# Editing an antibody against a bacterial SH3 domain protein

The target was an SH3 domain-containing protein from the bacterial order Sphingomonadales, and the sequence used may be just one domain of it.

Target sequence: MTAPPQSFMLCGPTAKKAHATLPARGDLAHIGLAGIIFAPYYAIPMPHRARKGSTISVAADPEAAACGQLAASDVFDVLDIAGDWAWGGTPCGQTGYVPAALLEPLS

The site centred on a target loop running from Asp61 to Ala66, which includes Pro62 and Glu63. Around it lay the stretch from Arg51 to Thr55, a strand from Cys67 to Gln69, and a largely nonpolar patch formed by Trp85, Pro99, Ala101 and Leu102, with Asp84 nearby. The binder was an antibody Fv, made of a heavy and a light variable domain.

Starting design: VH: DVQLQESGPSLVKPSQTLSLTCSVTGDSISTGQWSWIRKFPGNRLEYMGYVLIRDDTFYNPSLKSRISITRDTSKNQYYLDLNSVTTEDTATYYCANQQKDYWGQGTLVTVSA VL: DIVLTQSPATLSVTPGNSVSLSCRASQSIGNFLHWYQQKSHESPRLLIKAASTRISGIPSRFSGSGSGTDFTLSINSVETEDFGMYFCQQIDDLLRTFGGGTKLEIK

Here is the predicted structure of the unmutated complex.
Amino acid sequence: MTAPPQSFMLCGPTAKKAHATLPARGDLAHIGLAGIIFAPYYAIPMPHRARKGSTISVAADPEAAACGQLAASDVFDVLDIAGDWAWGGTPCGQTGYVPAALLEPLS
Amino acid sequence: DVQLQESGPSLVKPSQTLSLTCSVTGDSISTGQWSWIRKFPGNRLEYMGYVLIRDDTFYNPSLKSRISITRDTSKNQYYLDLNSVTTEDTATYYCANQQKDYWGQGTLVTVSA
Amino acid sequence: DIVLTQSPATLSVTPGNSVSLSCRASQSIGNFLHWYQQKSHESPRLLIKAASTRISGIPSRFSGSGSGTDFTLSINSVETEDFGMYFCQQIDDLLRTFGGGTKLEIK
């Protein structure tokens, strides 16, 4: 699902269609989308756990619009880390940016 | 132009529910983070909570048993309900989207017998 | 909760002079701090986001600095329109706590 460049996908209460909700942005997509959509690069998700609650943002900016949220101990699958920000998605399909310091790797 | 306007009672009796409406014009509340913030006498600001897409919410833990923030995207409005108020809930209440620096003008609500 | 302590509570200044306002956090918040101005009978206005990024339209005499726990808002050559309340707010946590404020008043 790479319509015109987008840095996130909106999450909904749909438990089905995990592939349709996998993270994709203009330059990078989840490895599970290989062969489904074209992206310049694909990444294997690296599971992380949130140390505390945070919003999930549409851009790497503290005041970018919130498009989701994490509670403490929620899983976030990281596809990219640059500077202070991580980009990825939740198991429910919420996609976006969170502060990198929020996250700790799952073994 | 985007405008946020608080509406509701200016006087509420102790133990009642304080209910406020934020009416938003010029932008849609279907996305974004739509908050309630209050300012007490003495200029102390308190973040109360927000509602997001999919009606996800966050509430200040100090208010969690008493607060509800909901929205109606068809009316482009979102709401604050604060139960069991006391005189310590007297404050100016603002609706806001801080990410876009949208603020209502604020409404003073006095809780008094 | 993350506590923000602003000092001084009141700062009296003659227009034309420069001032600095302090905000200290009870734990490290990186650069996730905003500065707001609120004049009498007005809503808050965002001046500085992310500790140091001035919002478009804000005069260059305003600047922010700091990271971690110690933050400063500087106003070079204060103008009469600058008098009012200044609040810091942290956005590192979902509970976006505010400092107690500094009142900037004419000397």
């Amino acid at each position: 699902m790479t319509a015109p460049p987008q840095s996130f996908m909106l999450c909904g209460p749909t438990a089905k269609k995990a592939h349709a909700t996998l993270p994709a942005r203009g330059d990078l997509a989840h490895i599970g989308l290989a062969g489904i959509i074209f992206a310049p690069y694909y990444a294997i998700p690296m599971p992380h756990r949130a140390r505390k609650g945070s919003t999930i943002s549409v851009a790497a900016d503290p005041e970018a619009a919130a498009c989701g949220q994490l509670a403490a101990s929620d899983v976030f699958d990281v596809l990219d880390i640059a500077g202070d920000w991580a980009w990825g998605g939740t198991p429910c399909g919420q996609t976006g940016y969170v502060p990198a310091a929020l996250l700790e790797p799952l073994s | 132009d985007v405008q946020l306007q608080e509406s509701g009672p200016s006087l509420v009796k102790p133990s009642q529910t304080l209910s406020l409406t934020c009416s938003v014009t010029g932008d849609s509340i279907s996305t974004g983070q739509w908050s309630w913030i209050r300012k007490f006498p003495g200029n102390r600001l308190e973040y109360m909570g927000y509602v997001l897409i999919r009606d996800d919410t966050f509430y200040n833990p100090s208010l969690k048993s008493r607060i509800s923030i909901t929205r109606d995207t068809s009316k482009n409005q979102y709401y604050l309900d604060l139960n069991s108020v006391t005189t310590e809930d007297t404050a100016t209440y603002y609706c806001a989207n801080q990410q876009k620096d949208y603020w209502g003008q604020g409404t003073l609500v006095t809780v008094s017998a | 909760d993350i506590v923000l302590t602003q000092s001084p509570a009141t700062l009296s200044v003659t227009p034309g002079n420069s001032v600095s306002l302090s905000c200290r956090a009870s734990q490290s918040i990186g650069n996730f701090l905003h500065w707001y101005q609120q004049k009498s009978h007005e809503s808050p206005r965002l001046l500085i986001k992310a500790a140091s990024t001035r919002i478009s339209g804000i005069p260059s005499r305003f600047s922010g600095s700091g990271s971690g726990t110690d933050f400063t808002l500087s106003i070079n050559s204060v103008e009469t329109e600058d008098f009012g309340m200044y609040f810091c707010q942290q956005i590192d946590d979902l509970l976006r706590t505010f400092g107690g404020g500094t009142k900037l008043e004419i000397k």

All structures and binding outcomes here came from computation, and none was measured. Residues are numbered sequentially along each chain, without an antibody numbering scheme. Those marked heavy or light belong to the binder. Each trial edited the baseline, meaning the best design so far, and was compared with it.

Trial 1. Heavy Gln33→Pro with light Asn31→Gly was predicted to impair binding severely. Heavy Gln33, in CDR-H1, had rested against target Ala66, while light Asn31, in CDR-L1, had only grazed target Asp84. The edited antibody had no reliable placement on the target. Proline restricts a backbone and glycine loosens it, so either could have disturbed its loop.

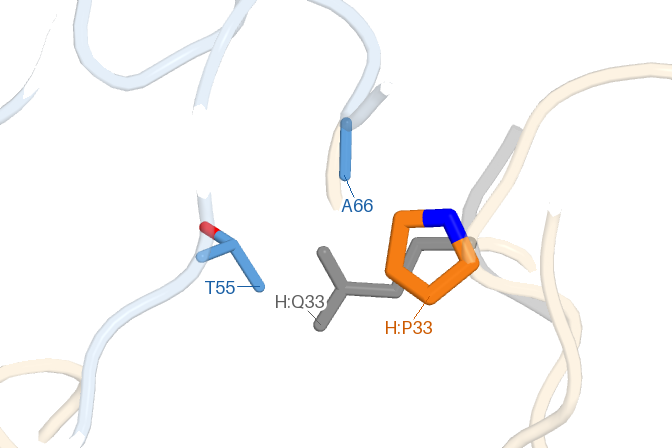
Heavy Gln33→Pro near target Thr55 and Ala66, with the old side chain in gray, the new one in orange and target residues in blue. Throughout, dashed lines are the polar contacts of just the one model drawn; the text goes by what most predictions agree on, which may be fewer bonds.

Trial 2. Light Ile91→Leu underperformed the baseline in silico by a wide margin. The isoleucine, in CDR-L3, had packed against target Pro62, and with leucine the complex could not be modelled with confidence. The two side chains are equal in size but branch at different carbons, which suggests that the space beside this proline is sensitive to shape.

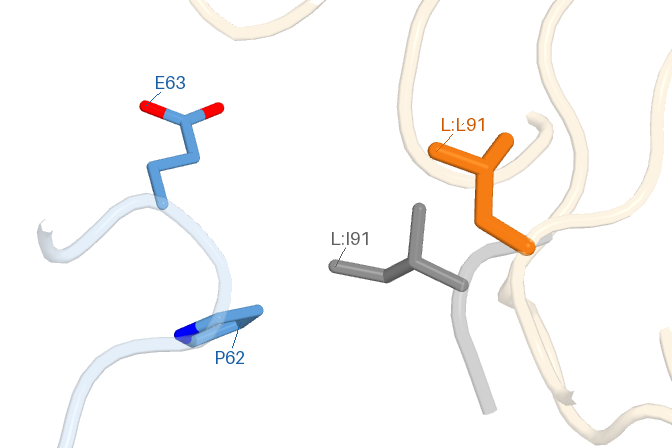
Light Ile91→Leu beside target Pro62 and Glu63.

Trial 3. Three heavy edits, Thr31→Ser, Arg54→Tyr and Asp56→Asn, together caused a large drop in predicted binding. In CDR-H2, heavy Arg54 had hydrogen-bonded to target Gln94, and heavy Asp56 had brushed target Gln69 and Gln94. Heavy Thr31 had made no consistent contact. No dependable pose emerged, and this trial alone could not identify the edit responsible.

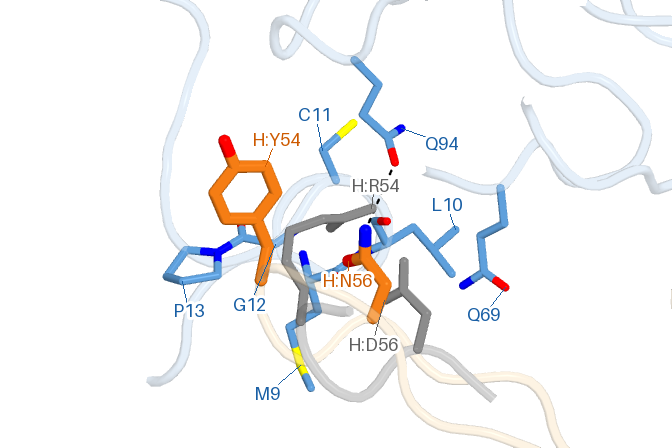
Heavy Arg54→Tyr and Asp56→Asn, with target residues including Met9, Gln69 and Gln94.

Trial 4. Heavy Gln33→Arg, made alone, fell far below the baseline in silico. Glutamine had packed on target Ala66, whereas the longer, positively charged arginine left the binding pose uncertain. The contacts did not reveal why.

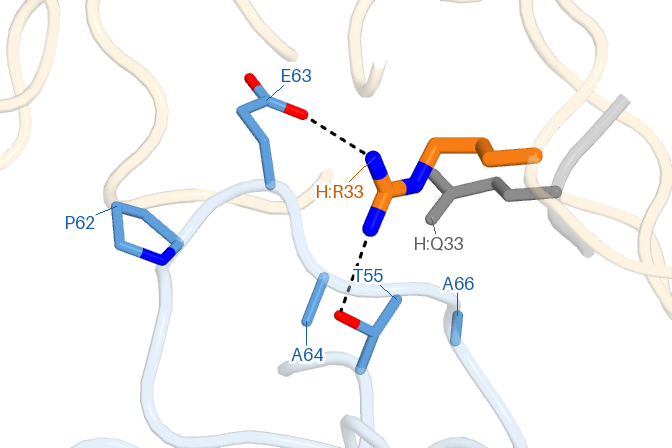
Heavy Gln33→Arg near target Thr55, Glu63 and Ala66.

Trial 5. Pairing heavy Gln99→Tyr with light Asp92→Tyr was predicted to weaken binding greatly. Heavy Gln99, in CDR-H3, had hydrogen-bonded to target Glu63 and packed against both it and Ala64. Light Asp92 had held target Lys52 through a salt bridge and a backbone hydrogen bond. Bulky rings thus replaced two polar partners at once, and no convincing complex was found.

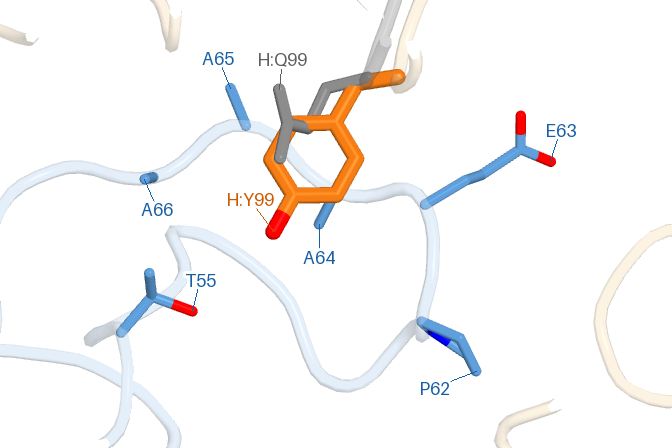
Heavy Gln99→Tyr by the target loop from Pro62 to Ala66.

Trial 6. On its own, heavy Arg54→Tyr underperformed heavily in silico. The arginine had hydrogen-bonded to target Gln94, and the tyrosine variant had no trustworthy pose. The starting interface may have depended on that bond, and this edit could have been enough to account for trial 3.

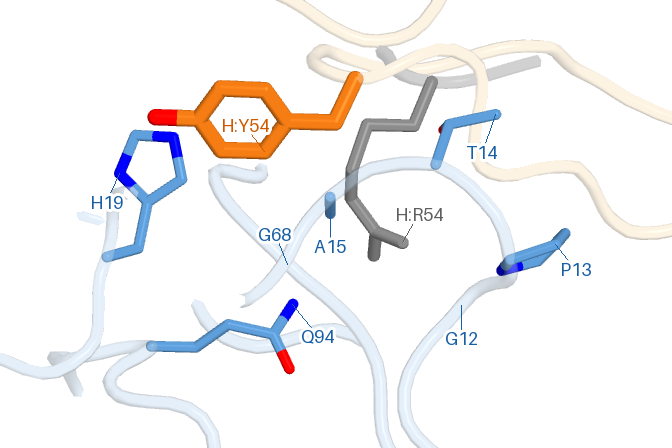
Heavy Arg54→Tyr, with target residues including Pro13, Gly68 and Gln94.

Trial 7. Light Ile91→Val with light Asp92→Phe was predicted to improve binding, and the pair entered the baseline. The smaller valine only skimmed target Pro62 and Glu63. Phenylalanine gave up the aspartate's bonds to target Lys52 and packed on target Ala101 and Leu102, a nonpolar surface suited to an aromatic ring. Neighbouring light Asp93 took over the salt bridge to Lys52. Light Phe32 also gained contact with target Asp84, while heavy Leu52 lost its packing on target Gln69. Adding hydrophobic contact while keeping a charge pair plausibly explained the gain, although neither edit was tested alone.

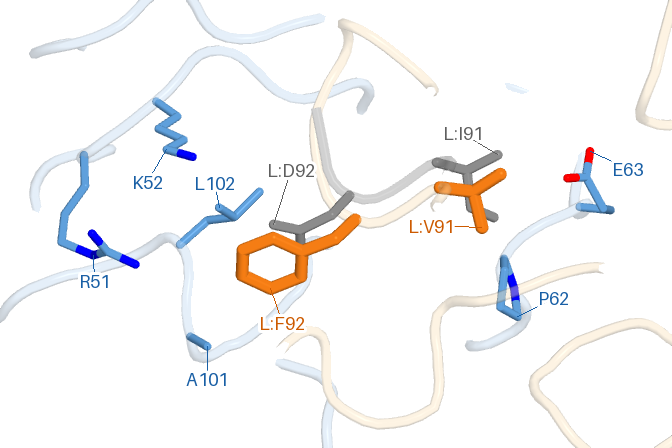
Light Asp92→Phe and Ile91→Val among target Lys52, Pro62, Glu63, Ala101 and Leu102.

Trial 8. Heavy Arg54→Tyr, heavy Asp56→Asn and light Asn31→Ser together outperformed the baseline in silico, and all three were carried forward. Heavy Tyr54 made no stable contact, forfeiting the arginine's hydrogen bonds to target Gln94 and the Cys67 backbone. Heavy Asn56 merely brushed target Gln69, where aspartate had packed. Light Ser31, however, turned a glancing contact with target Asp84 into hydrogen bonds from both its backbone and its hydroxyl, good partners for an acidic residue. Light Val91 settled on target Pro62, light Phe92 reached target Pro99, and heavy Leu52 moved from target Gly68 to Ala66. A firmer light-chain grip may have made heavy Arg54 dispensable, unlike in trials 3 and 6, but no single edit could be credited.

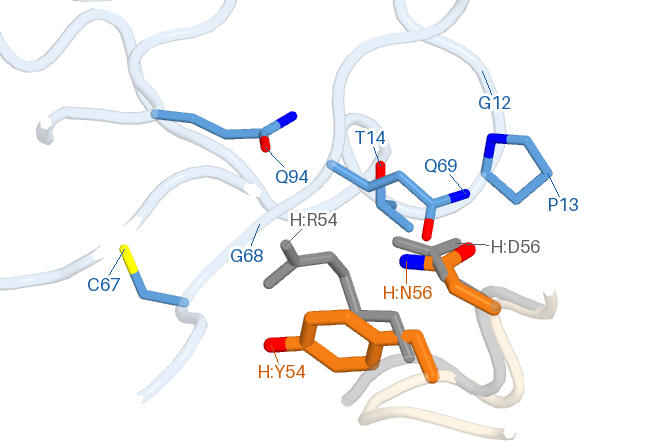
Heavy Arg54→Tyr and Asp56→Asn, with target residues including Cys67, Gln69 and Gln94.

Trial 9. Heavy Thr31→Ser left predicted binding essentially unchanged and was not kept. Neither side chain engaged the target consistently, so losing a methyl group probably mattered little. Elsewhere, heavy Asn56 came to rest on target Gln69, with no evident benefit.

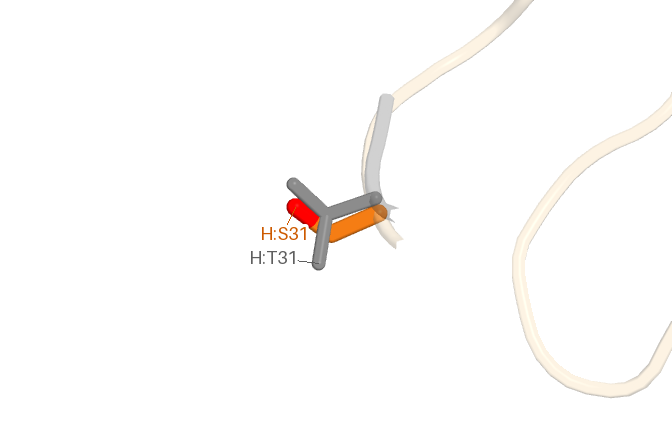
Heavy Thr31→Ser, with no target residue close enough to be drawn.

Trial 10. Heavy Gln33→Arg outperformed the baseline in silico and was adopted. In this background the glutamine had made only faint contact with target Thr55 and Ala66, whereas arginine formed a salt bridge with target Glu63. Heavy Gln99 traded a hydrogen bond with Glu63 for one with the target Ala64 backbone, and light Lys49 gained packing on Glu63. The new charge pair was the likely source of the gain. The same edit had fared badly in trial 4, so the intervening edits had presumably made the interface able to accommodate it.

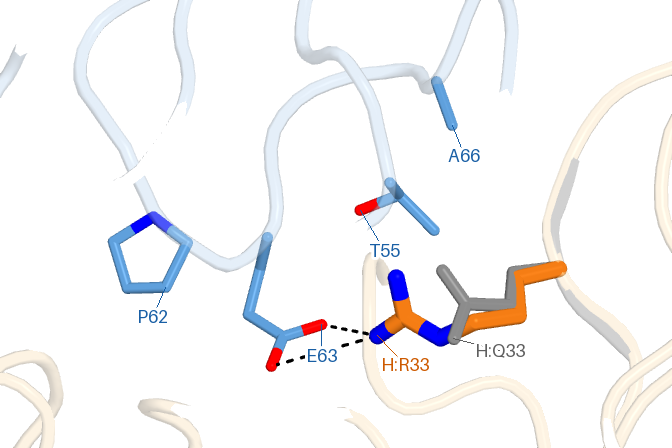
Heavy Gln33→Arg, with target Thr55, Pro62, Glu63 and Ala66.

Trial 11. Predicted binding fell steeply with light Asp93→Asn and light Arg96→Glu. These CDR-L3 residues had formed salt bridges with target Lys52 and Glu63, respectively, and the variant could not be placed reliably. One edit neutralised a charge, and the other put a negative charge where it would probably repel Glu63. Their separate costs were unknown.

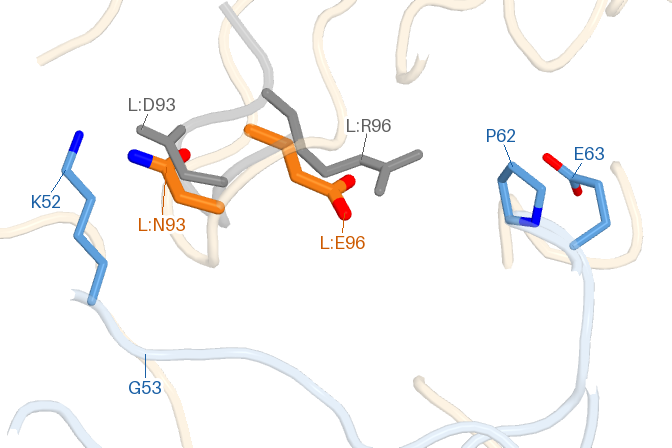
Light Asp93→Asn and Arg96→Glu near target Lys52 and Glu63.

Trial 12. Light Leu94→Asp roughly matched the baseline in silico, so leucine stayed. Both side chains packed on target Gly53 and Ser54. Aspartate added a backbone-to-backbone hydrogen bond with Gly53 and a bond to the Ser54 backbone, while heavy Leu52 picked up target Thr55. The cost of stripping water from a carboxylate may have cancelled these gains.

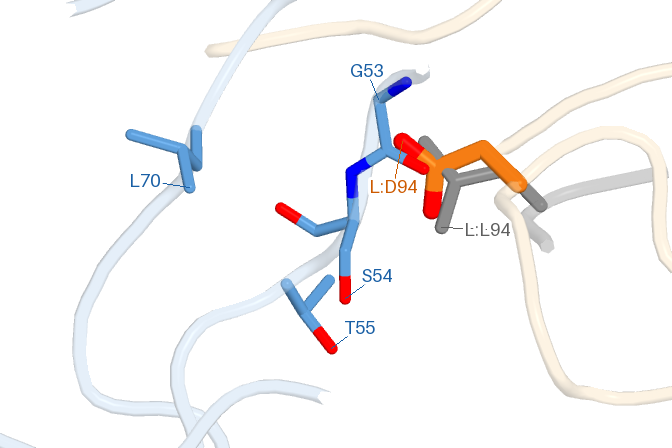
Light Leu94→Asp alongside target Gly53, Ser54 and Thr55.

Trial 13. Light Phe32→Asn was predicted to impair binding sharply. The CDR-L1 phenylalanine had packed against target Pro62, Asp84, Trp85 and Pro99, and without it no credible pose was obtained. Prolines and tryptophan pair well with an aromatic face, which a small polar amide probably could not replace.

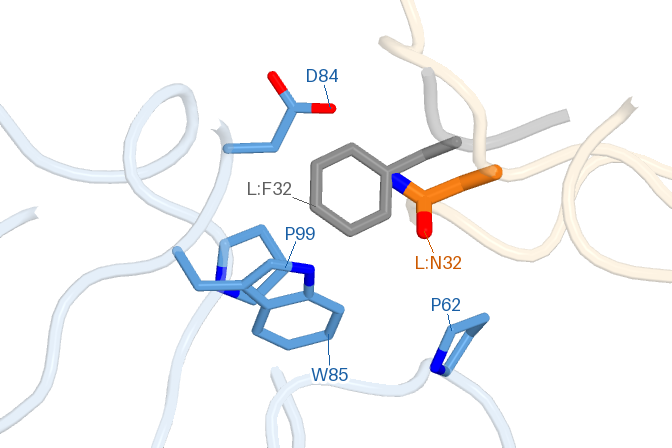
Light Phe32→Asn among target Pro62, Asp84, Trp85 and Pro99.

Trial 14. Heavy Arg33→Lys, heavy Ile53→Tyr and light Phe92→Trp, taken together, underperformed badly in silico. Heavy Lys33 lost the salt bridge to target Glu63 and only grazed target Thr55. Heavy Tyr53 kept the isoleucine's packing on target Cys67, added Ala66, and hydrogen-bonded to the Cys67 and Gly68 backbone. Light Trp92 covered target Pro99, Ala101 and Leu102 as phenylalanine had. The lost salt bridge was the clearest suspect, though strain from either larger side chain could not be excluded.

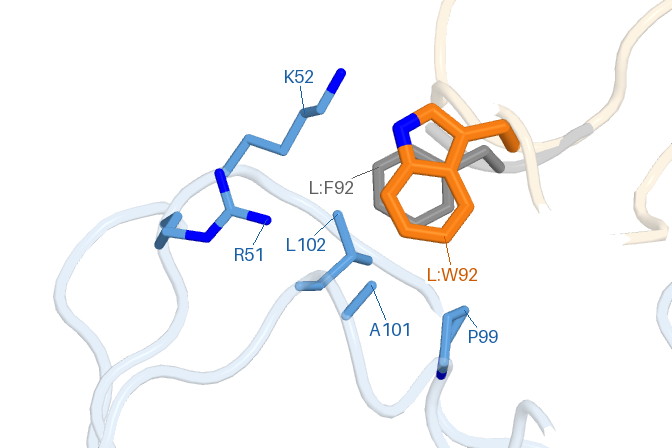
Light Phe92→Trp, with target residues including Pro99, Ala101 and Leu102.

Trial 15. With heavy Tyr50→Phe and light Phe32→Trp, modelled binding was far poorer. The heavy edit removed the hydroxyl from a residue that had hydrogen-bonded to target Gln69. The light edit enlarged the ring lying against target Pro62, Asp84, Trp85 and Pro99. The pose became unreliable, perhaps through the missing bond, crowding, or both.

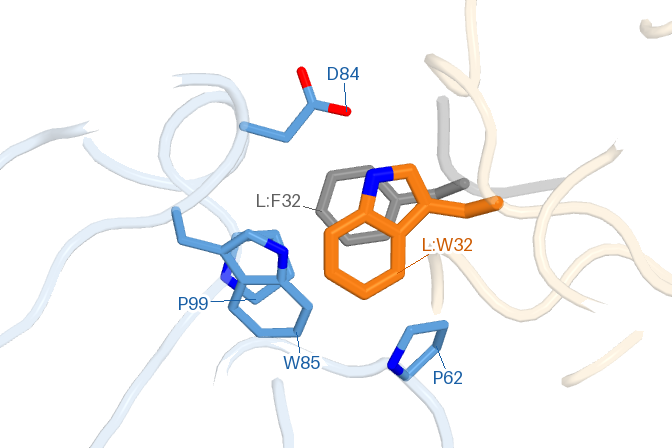
Light Phe32→Trp, with target Pro62, Asp84, Trp85 and Pro99.

The best design overall came from trial 10. It carried heavy Gln33→Arg, Arg54→Tyr and Asp56→Asn, plus light Asn31→Ser, Ile91→Val and Asp92→Phe. It was predicted to bind far better than the starting antibody, with a confidently modelled interface in which heavy Tyr54 now rested on target Met9.

Final design: VH: DVQLQESGPSLVKPSQTLSLTCSVTGDSISTGRWSWIRKFPGNRLEYMGYVLIYDNTFYNPSLKSRISITRDTSKNQYYLDLNSVTTEDTATYYCANQQKDYWGQGTLVTVSA VL: DIVLTQSPATLSVTPGNSVSLSCRASQSIGSFLHWYQQKSHESPRLLIKAASTRISGIPSRFSGSGSGTDFTLSINSVETEDFGMYFCQQVFDLLRTFGGGTKLEIK

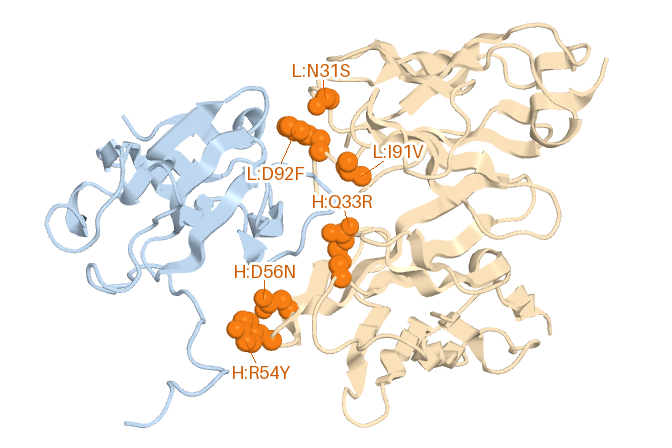
The whole final complex, with the target in pale blue, the binder in pale orange and side chains that differ from the start as orange spheres.

Against this target, the predictions favored surrounding its Glu63 with positive charges and hydrogen-bond partners: heavy Arg33, heavy Gln99, light His34 and light Arg96. Further charge pairs joined light Lys49 to target Asp61 and light Asp93 to target Lys52. The nonpolar surface suited phenylalanine at light 32, against target Pro62, Trp85 and Pro99, and at light 92, against target Pro99, Ala101 and Leu102, with a compact valine at light 91. Hydroxyl-bearing light Ser31 and heavy Tyr50 served target Asp84 and Gln69. Heavy 31 and light 94 tolerated the replacements tried.

The predictions argued against a small polar residue at light 32 and, in the starting background, leucine at light 91. They also disfavored combinations that removed salt bridges to target Glu63 or enlarged the two phenylalanines to tryptophan. Context mattered as well: arginine at heavy 33 and tyrosine at heavy 54 appeared in favored designs only after the light chain had gained its extra hydrophobic contacts.